User: The target is a four helix bundle protein from Campylobacterales: MTHDSVAYRFPEGNFYRKMVMFLKQLNLYLNHFPSHEKFGLALGIRNDAYVIFDLMVEGQKRHYKKTSLTELDVAVERLRMKLLLAYELGYFSYKTKSDTVVTCAMLSEKRYGVLSLQLDEIGRIVGGWIKKVKEELKW

The starting design is an 89-residue minibinder: MDKFEKLFEELDAILEEVEDDEDDKEELIDEFATIIFAVYFSNDNDELDEEFMAFMRSQGYTEEEIDIIANNLDLGLEVFREFIKARAQ

Predicted complex (target, then binder):
Amino acid sequence: MTHDSVAYRFPEGNFYRKMVMFLKQLNLYLNHFPSHEKFGLALGIRNDAYVIFDLMVEGQKRHYKKTSLTELDVAVERLRMKLLLAYELGYFSYKTKSDTVVTCAMLSEKRYGVLSLQLDEIGRIVGGWIKKVKEELKW
Amino acid sequence: MDKFEKLFEELDAILEEVEDDEDDKEELIDEFATIIFAVYFSNDNDELDEEFMAFMRSQGYTEEEIDIIANNLDLGLEVFREFIKARAQ
């Protein structure tokens, strides 16, 4: 029952935990998108994130993983580009209680930055998973 | 400058801009704690690990309680928010 002595470094299967953390962060920020995007880009981003989650589950359950992992790699890149688009459209620059232009601009960059970093880590996990499956198929 | 030092500097700078409103400060600290926690969760950083562990011990958490916190993302984030608040004071 001994856990890893380094806090928050979960052993094998940390993909699920990384996805949960990403989805928590993403949904907090999506709730602040303008109302005209509720069924547009905000919905598109949320749906793409859930597609990634679904493909993660499929990849873990199938004997033949190539299709799911190829789709997963593409889905991560599609979401990355939509997050960049949302950033370029200014959808992360909403106000908290602080009402300064400098604070909003700095928070916009940090909000997009954290999502981008989390998605990069998910992409690395997907890349490592693809590499492992390709090595197995060479037999 | 490592990314955590930079994040802490940016937090300090923003807190100076809103120093007259404790609710705004707490909201900013909460959001930065979430950001810093996400980066910490994604990267290895032995120094921050040690600081967070020391913080939890200083607050009276037992080693058994620290194990529980380390394996629960929601609880981990809540305690990490306390850590960032203490560090910002």
């Amino acid at each position: 029952m001994t856990h890893d002595s380094v806090a928050y470094r979960f052993p094998e299967g940390n993909f699920y935990r990384k996805m949960v953390m990403f989805l928590k962060q993403l949904n907090l920020y999506l709730n602040h998108f303008p109302s005209h995007e509720k069924f547009g880009l905000a919905l598109g981003i949320r749906n793409d994130a859930y597609v990634i989650f679904d493909l993660m589950v499929e990849g873990q359950k199938r004997h033949y993983k190539k299709t799911s992992l190829t789709e997963l790699d593409v889905a991560v890149e599609r979401l990355r580009m939509k997050l960049l688009l949302a950033y370029e459209l200014g959808y992360f620059s909403y106000k908290t209680k602080s009402d300064t232009v400098v604070t909003c601009a700095m928070l916009s960059e940090k909000r997009y930055g954290v999502l981008s970093l989390q998605l990069d880590e998910i992409g690395r996990i997907v890349g490592g998973w693809i590499k492992k499956v390709k090595e197995e198929l060479k037999w | 400058m490592d990314k955590f030092e930079k994040l802490f500097e940016e937090l300090d700078a923003i807190l100076e801009e809103v120093e007259d409103d404790e609710d705004d400060k707490e909201e900013l600290i909460d959001e930065f704690a979430t950001i810093i926690f996400a980066v910490y969760f994604s990267n290895d950083n032995d120094e921050l690990d040690e600081e967070f562990m020391a913080f939890m011990r200083s607050q009276g958490y037992t080693e058994e309680e620290i194990d529980i916190i380390a394996n629960n993302l929601d609880l981990g984030l809540e305690v990490f928010r306390e850590f960032i608040k203490a560090r910002a004071q």

What is the site like?

Model: It is mostly helical. The target offers nonpolar side chains, including M21, M106, L107, V114 and L117, among positively charged ones such as R17, K18, K24, K110 and R111. All structures and outcomes here are computed, with no affinity measured.

User: What happens with Y40L in binder helix 2 and G76V in helix 5?

Model: The starting design has no reliable placement on the target, so the old contacts are unknown. Predicted affinity falls. The variant cannot be placed either, leaving the drop unexplained, and the start remains the working design.

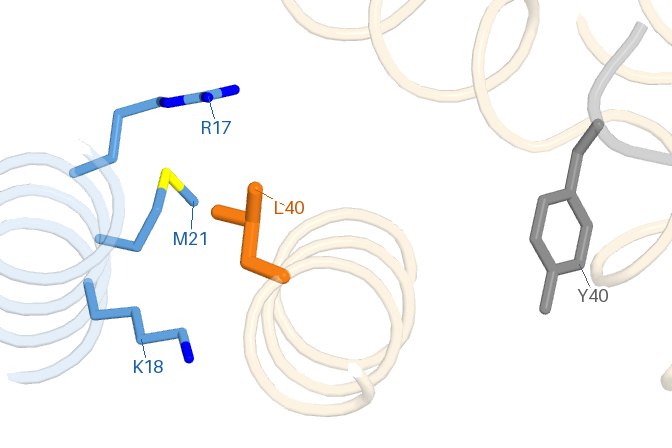
Y40L near target R17, K18 and M21, with the old binder laid onto the new pose, the old side chain gray, the new one orange and target residues blue. Throughout, dashed lines are the polar contacts of just the one model drawn; only those that persist from model to model count as bonds in the text.

User: And L7V in helix 1 with I35L in helix 2?

Model: Again, the old residues have no assignable partners. This variant is less likely to bind, by the model. Both edits keep nonpolar character, but without a dependable pose the cause is unclear. Neither is kept.

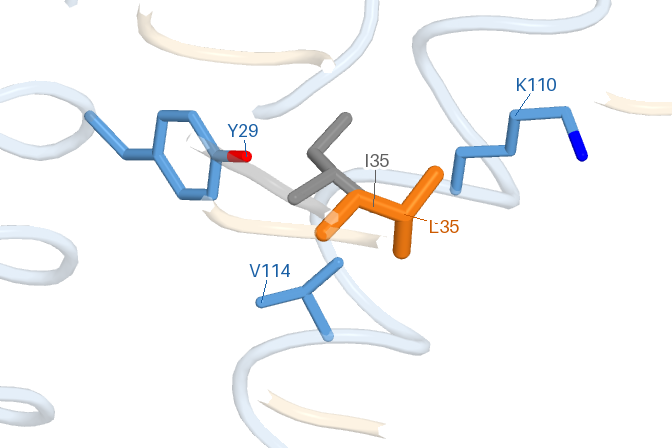
I35L beside target Y29, K110 and V114.

User: What about N43L, in the loop after helix 2?

Model: Binder N43's contacts are likewise unknown. Predicted affinity rises, and this becomes the working design. The binder now has a credible pose, with its L43 against target L117. Leucine probably suits that nonpolar surface better than a polar amide does.

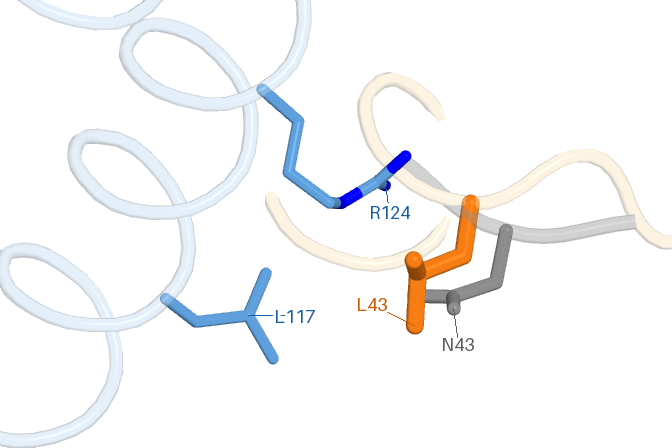
N43L with target L117 and R124.

User: How do E10D in helix 1 and D24E in helix 2 fare?

Model: Binder E10 forms a salt bridge with target K110, while binder D24 rests against target K97 and S98. Predicted affinity is higher, so both edits carry forward. In a shifted pose, binder D10 keeps the bridge and also lies against target K110, and binder E24 hydrogen bonds to target S98. Adjusting reach while keeping charge may improve the fit, though neither edit is isolated.

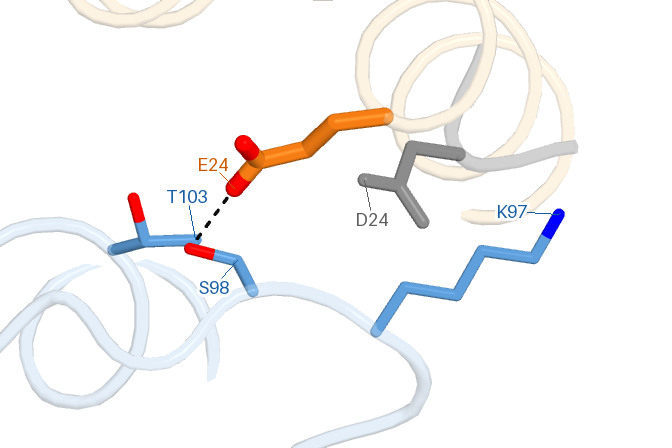
D24E near target K97, S98 and T103.

User: What does D44E do, in the loop after helix 2?

Model: Binder D44 has no consistent target partner at this stage. Predicted affinity falls sharply, and the edit is dropped. The glutamate finds no partner either, but the pose moves, bringing binder M1 to target E121 and binder F55 to target K110. These contacts do not explain the loss.

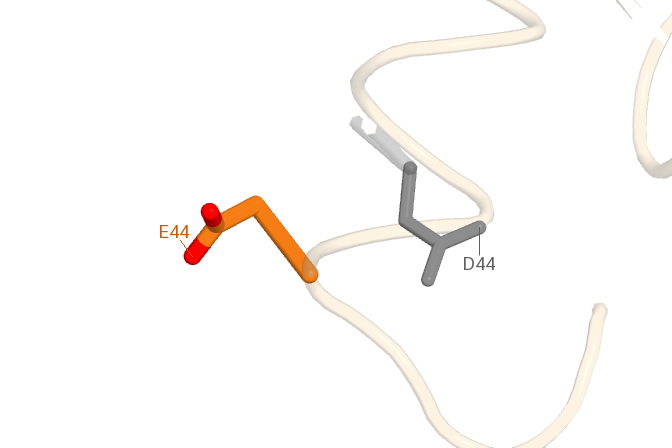
D44E, with the old binder laid onto the new pose and no target residue close enough to draw.

User: And D46M, in helix 3?

Model: Binder D46 makes no lasting contact with the target. By the model, the variant is far less likely to bind, and its placement becomes uncertain. The aspartate, which stays, may support the binder's own structure or its attraction to a positive site.

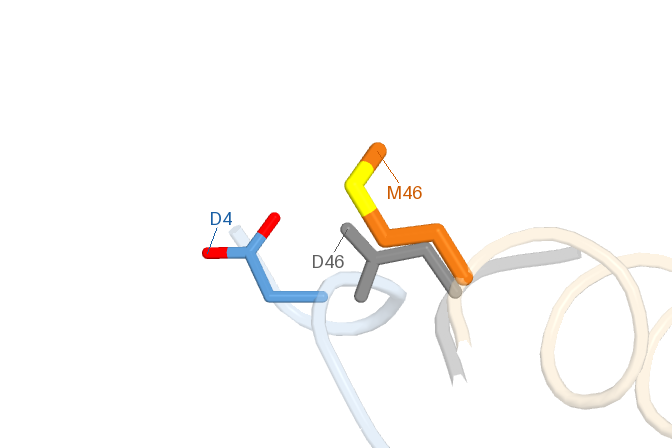
D46M near target D4, with the variant laid onto the earlier pose.

User: What about A38E in helix 2 with E63L in helix 4?

Model: Binder A38 sits against target Q25, while binder E63 has no regular partner. Predicted affinity is much lower, with no trustworthy pose, so both edits are discarded. Glutamate may crowd the space alanine occupies, although E63L could also contribute.

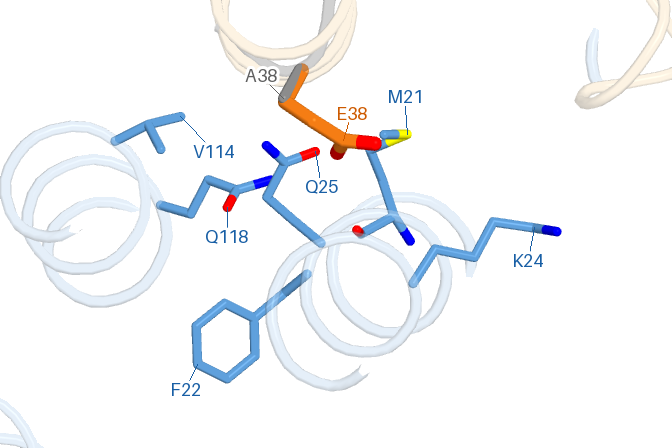
A38E laid onto the earlier pose, near target M21, Q25, V114 and Q118.

User: How about F41L in helix 2 with R57E in helix 3?

Model: Binder F41 touches target F10, R17 and M21, and binder R57 has no persistent contact. Predicted affinity falls, leaving the working design unchanged. The leucine retains target F10 and M21 but loses R17. The pose shifts, and binder I14, E24 and Y40 gain contacts with target L107, K97 and F10, respectively. Losing an aromatic ring beside arginine may matter, as may the charge reversal at binder position 57.

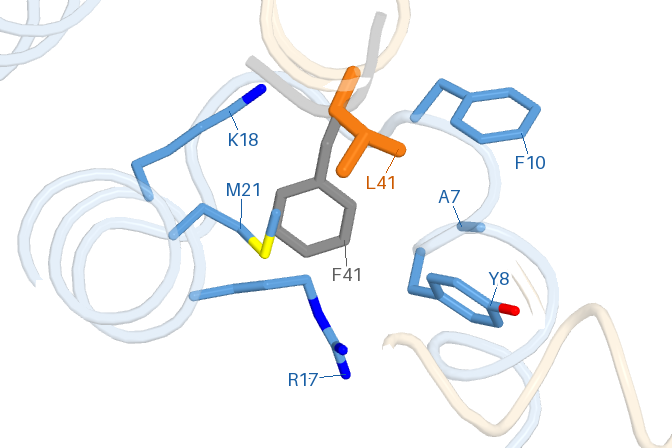
F41L beside target F10, R17 and M21.

User: What follows from N71Y, in helix 4?

Model: Binder N71 only grazes target R9. Predicted affinity falls steeply, and the binder can no longer be placed reliably. Tyrosine may be too bulky here, and asparagine stays.

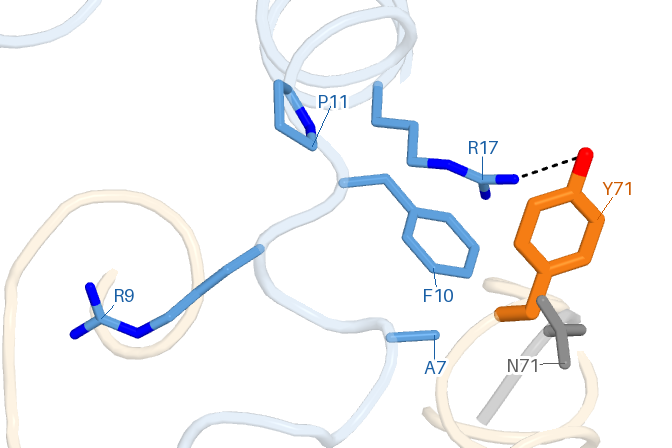
N71Y near target R9, F10 and R17.

User: And E31D with A38H, both in helix 2?

Model: Binder E31 forms a salt bridge with target R111, and binder A38 meets target Q25. This variant is much less likely to bind, by the model, and is set aside. No dependable pose emerges. Aspartate might fall short of the arginine, histidine might crowd the interface, or both.

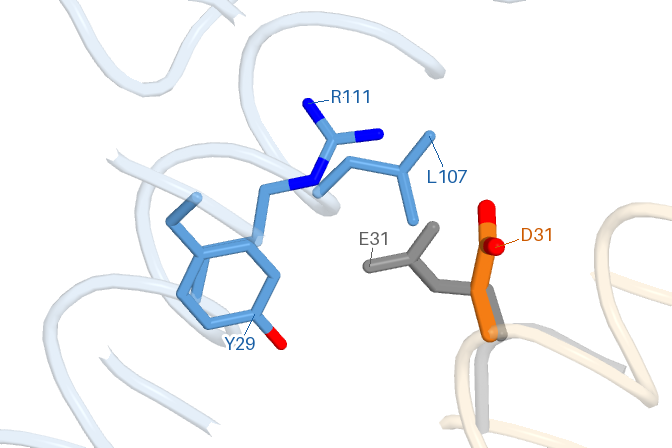
E31D laid onto the earlier pose, near target Y29, L107 and R111.

User: What happens with A38G and F41V in that helix?

Model: Binder A38 contacts target Q25, and binder F41 contacts target F10, R17 and M21. Predicted affinity rises, and both edits enter the working design. The glycine lightly brushes target M21, Q25, V114 and Q118, while the valine keeps only target M21. As the pose shifts, binder T34 gains a backbone hydrogen bond with target Q25, and binder L7 and D10 meet target K110 and M106, respectively. Smaller side chains may let the helix settle closer, which fits the losses with larger residues at binder position 38, but neither edit can be credited alone.

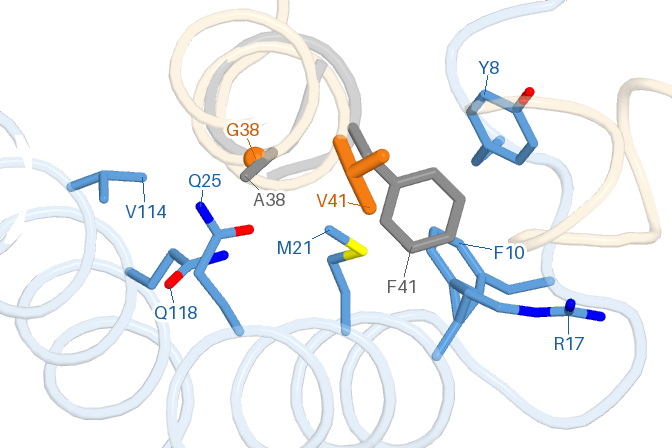
F41V and A38G with target F10, R17, M21, Q25, V114 and Q118.

User: What about D23E, also in helix 2?

Model: Binder D23 lacks a stable target contact. Predicted affinity is about the same, so the edit is not carried forward. The glutamate forms a salt bridge with target K97, and binder S42 meets target E121. Binder E27 gains hydrogen bonds to target S98 as binder E24 loses its own. This exchange of polar contacts apparently brings little net benefit.

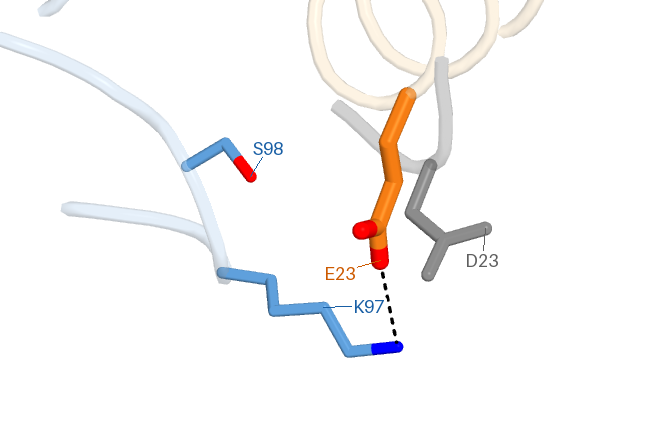
D23E beside target K97 and S98.

User: How do I14M in helix 1 and F37M in helix 2 fare?

Model: Binder I14 lies against target T103 and M106, and binder F37 against target M21. Predicted affinity is far lower, and neither edit is kept. Binder M14 touches target M106 and L107, while binder M37 retains target M21. Binder E27 gains target T96, but binder E31 and F32 lose their packing with target L107, and binder L73 loses target R17. Flexible methionines may brace the interface less well than branched or aromatic side chains.

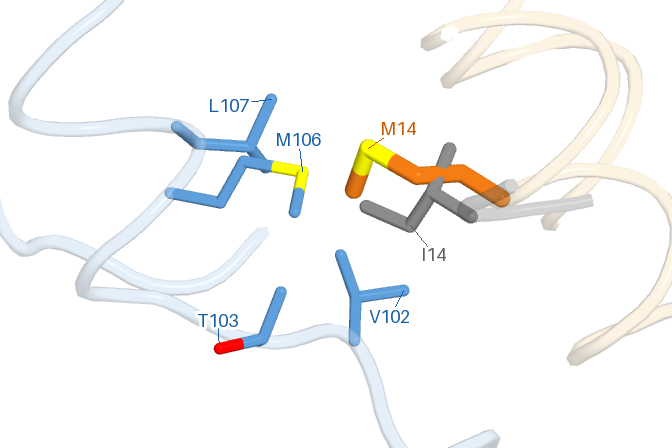
I14M among target V102, T103, M106 and L107.

User: And S42A, at the end of helix 2?

Model: Binder S42 makes a backbone hydrogen bond with target K18 and rests against target Q118. The variant is more likely to bind, by the model, and becomes the working design. Alanine preserves both interactions, so contacts alone do not explain the gain. It may stabilize the helix or avoid burying a hydroxyl.

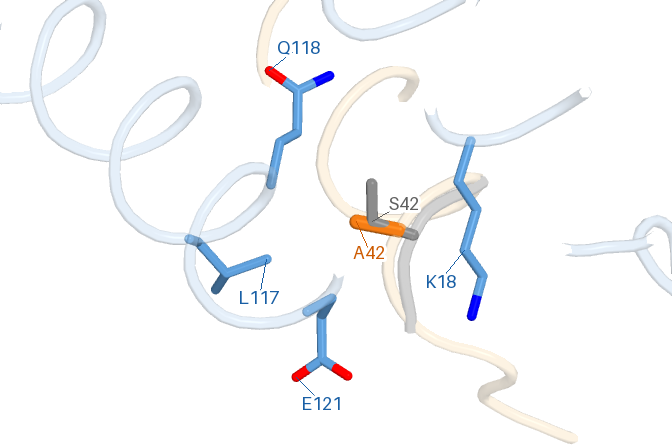
S42A with target K18, L117, Q118 and E121.

User: What about I14L in helix 1 together with the loop edit D44E?

Model: Binder I14 touches target T103 and M106, and binder D44 now has a salt bridge with target K18. Predicted affinity falls a long way, no reliable pose remains, and both edits are dropped. D44E alone hurts in an earlier design, so it may be responsible, though leucine's different branching could contribute.

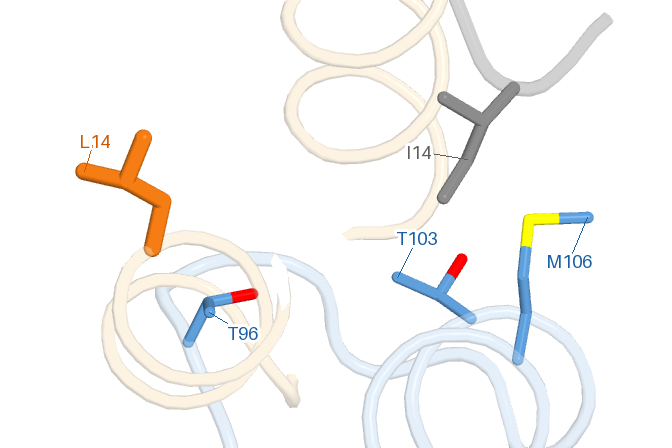
I14L laid onto the earlier pose, near target T96, T103 and M106.

User: And A13I in helix 1 with N45D in the loop after helix 2?

Model: Neither old residue consistently reaches the target. Predicted affinity is essentially unchanged, and the working design stands. The isoleucine skims target M106, while the aspartate finds no partner. Binder F32 gains target M106 and binder E27 hydrogen bonds to the backbone of target K97, but binder D67 loses its salt bridge with target R9. The gains and loss may cancel.

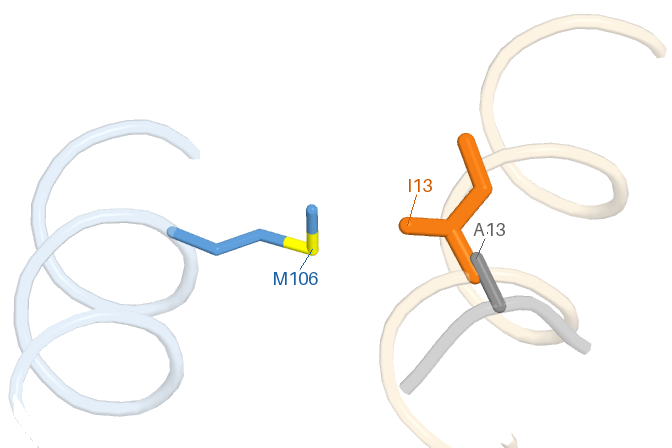
A13I beside target M106.

User: Which design comes out best, and what does this target want?

Model: The best carries E10D, D24E, A38G, F41V, S42A and N43L, with a confidently modelled interface and far higher predicted affinity than the start: MDKFEKLFEDLDAILEEVEDDEDEKEELIDEFATIIFGVYVALDNDELDEEFMAFMRSQGYTEEEIDIIANNLDLGLEVFREFIKARAQ

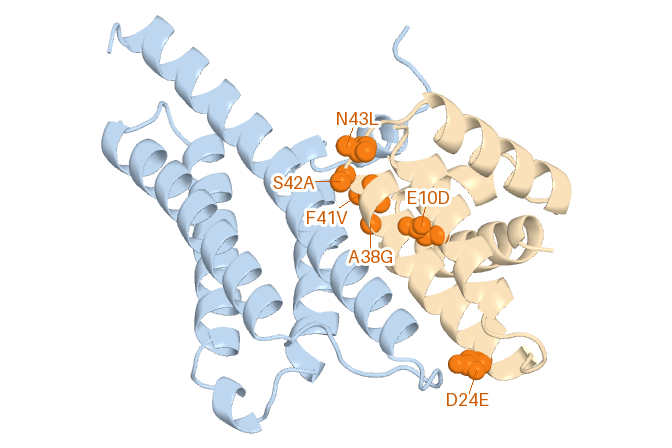
The final complex, with the target pale blue, the binder pale orange and side chains that differ from the start as orange spheres.

The predictions favor a nonpolar face centered on binder helix 2. Binder F37 and V41 cover target M21, binder I35 and V39 meet target V114, and binder L43 reaches target L117. On the flanks, binder I14 meets target T103 and M106, and binder L73 lies across target R17, V20, M21 and K24. Small residues appear to suit binder positions 38 and 42, although only S42A and N43L show gains as single edits.

Around this face, the predictions favor acids of suitable reach: binder D10, E31, D44, D67 and D74 pair with target K110, R111, K18, R9 and K24, respectively, while binder E24 hydrogen bonds to target S98. They disfavor lengthening binder D44, methionine at binder position 46 and tyrosine at 71. Paired edits also suggest, less certainly, avoiding bulk at binder position 38 and keeping isoleucine at 14.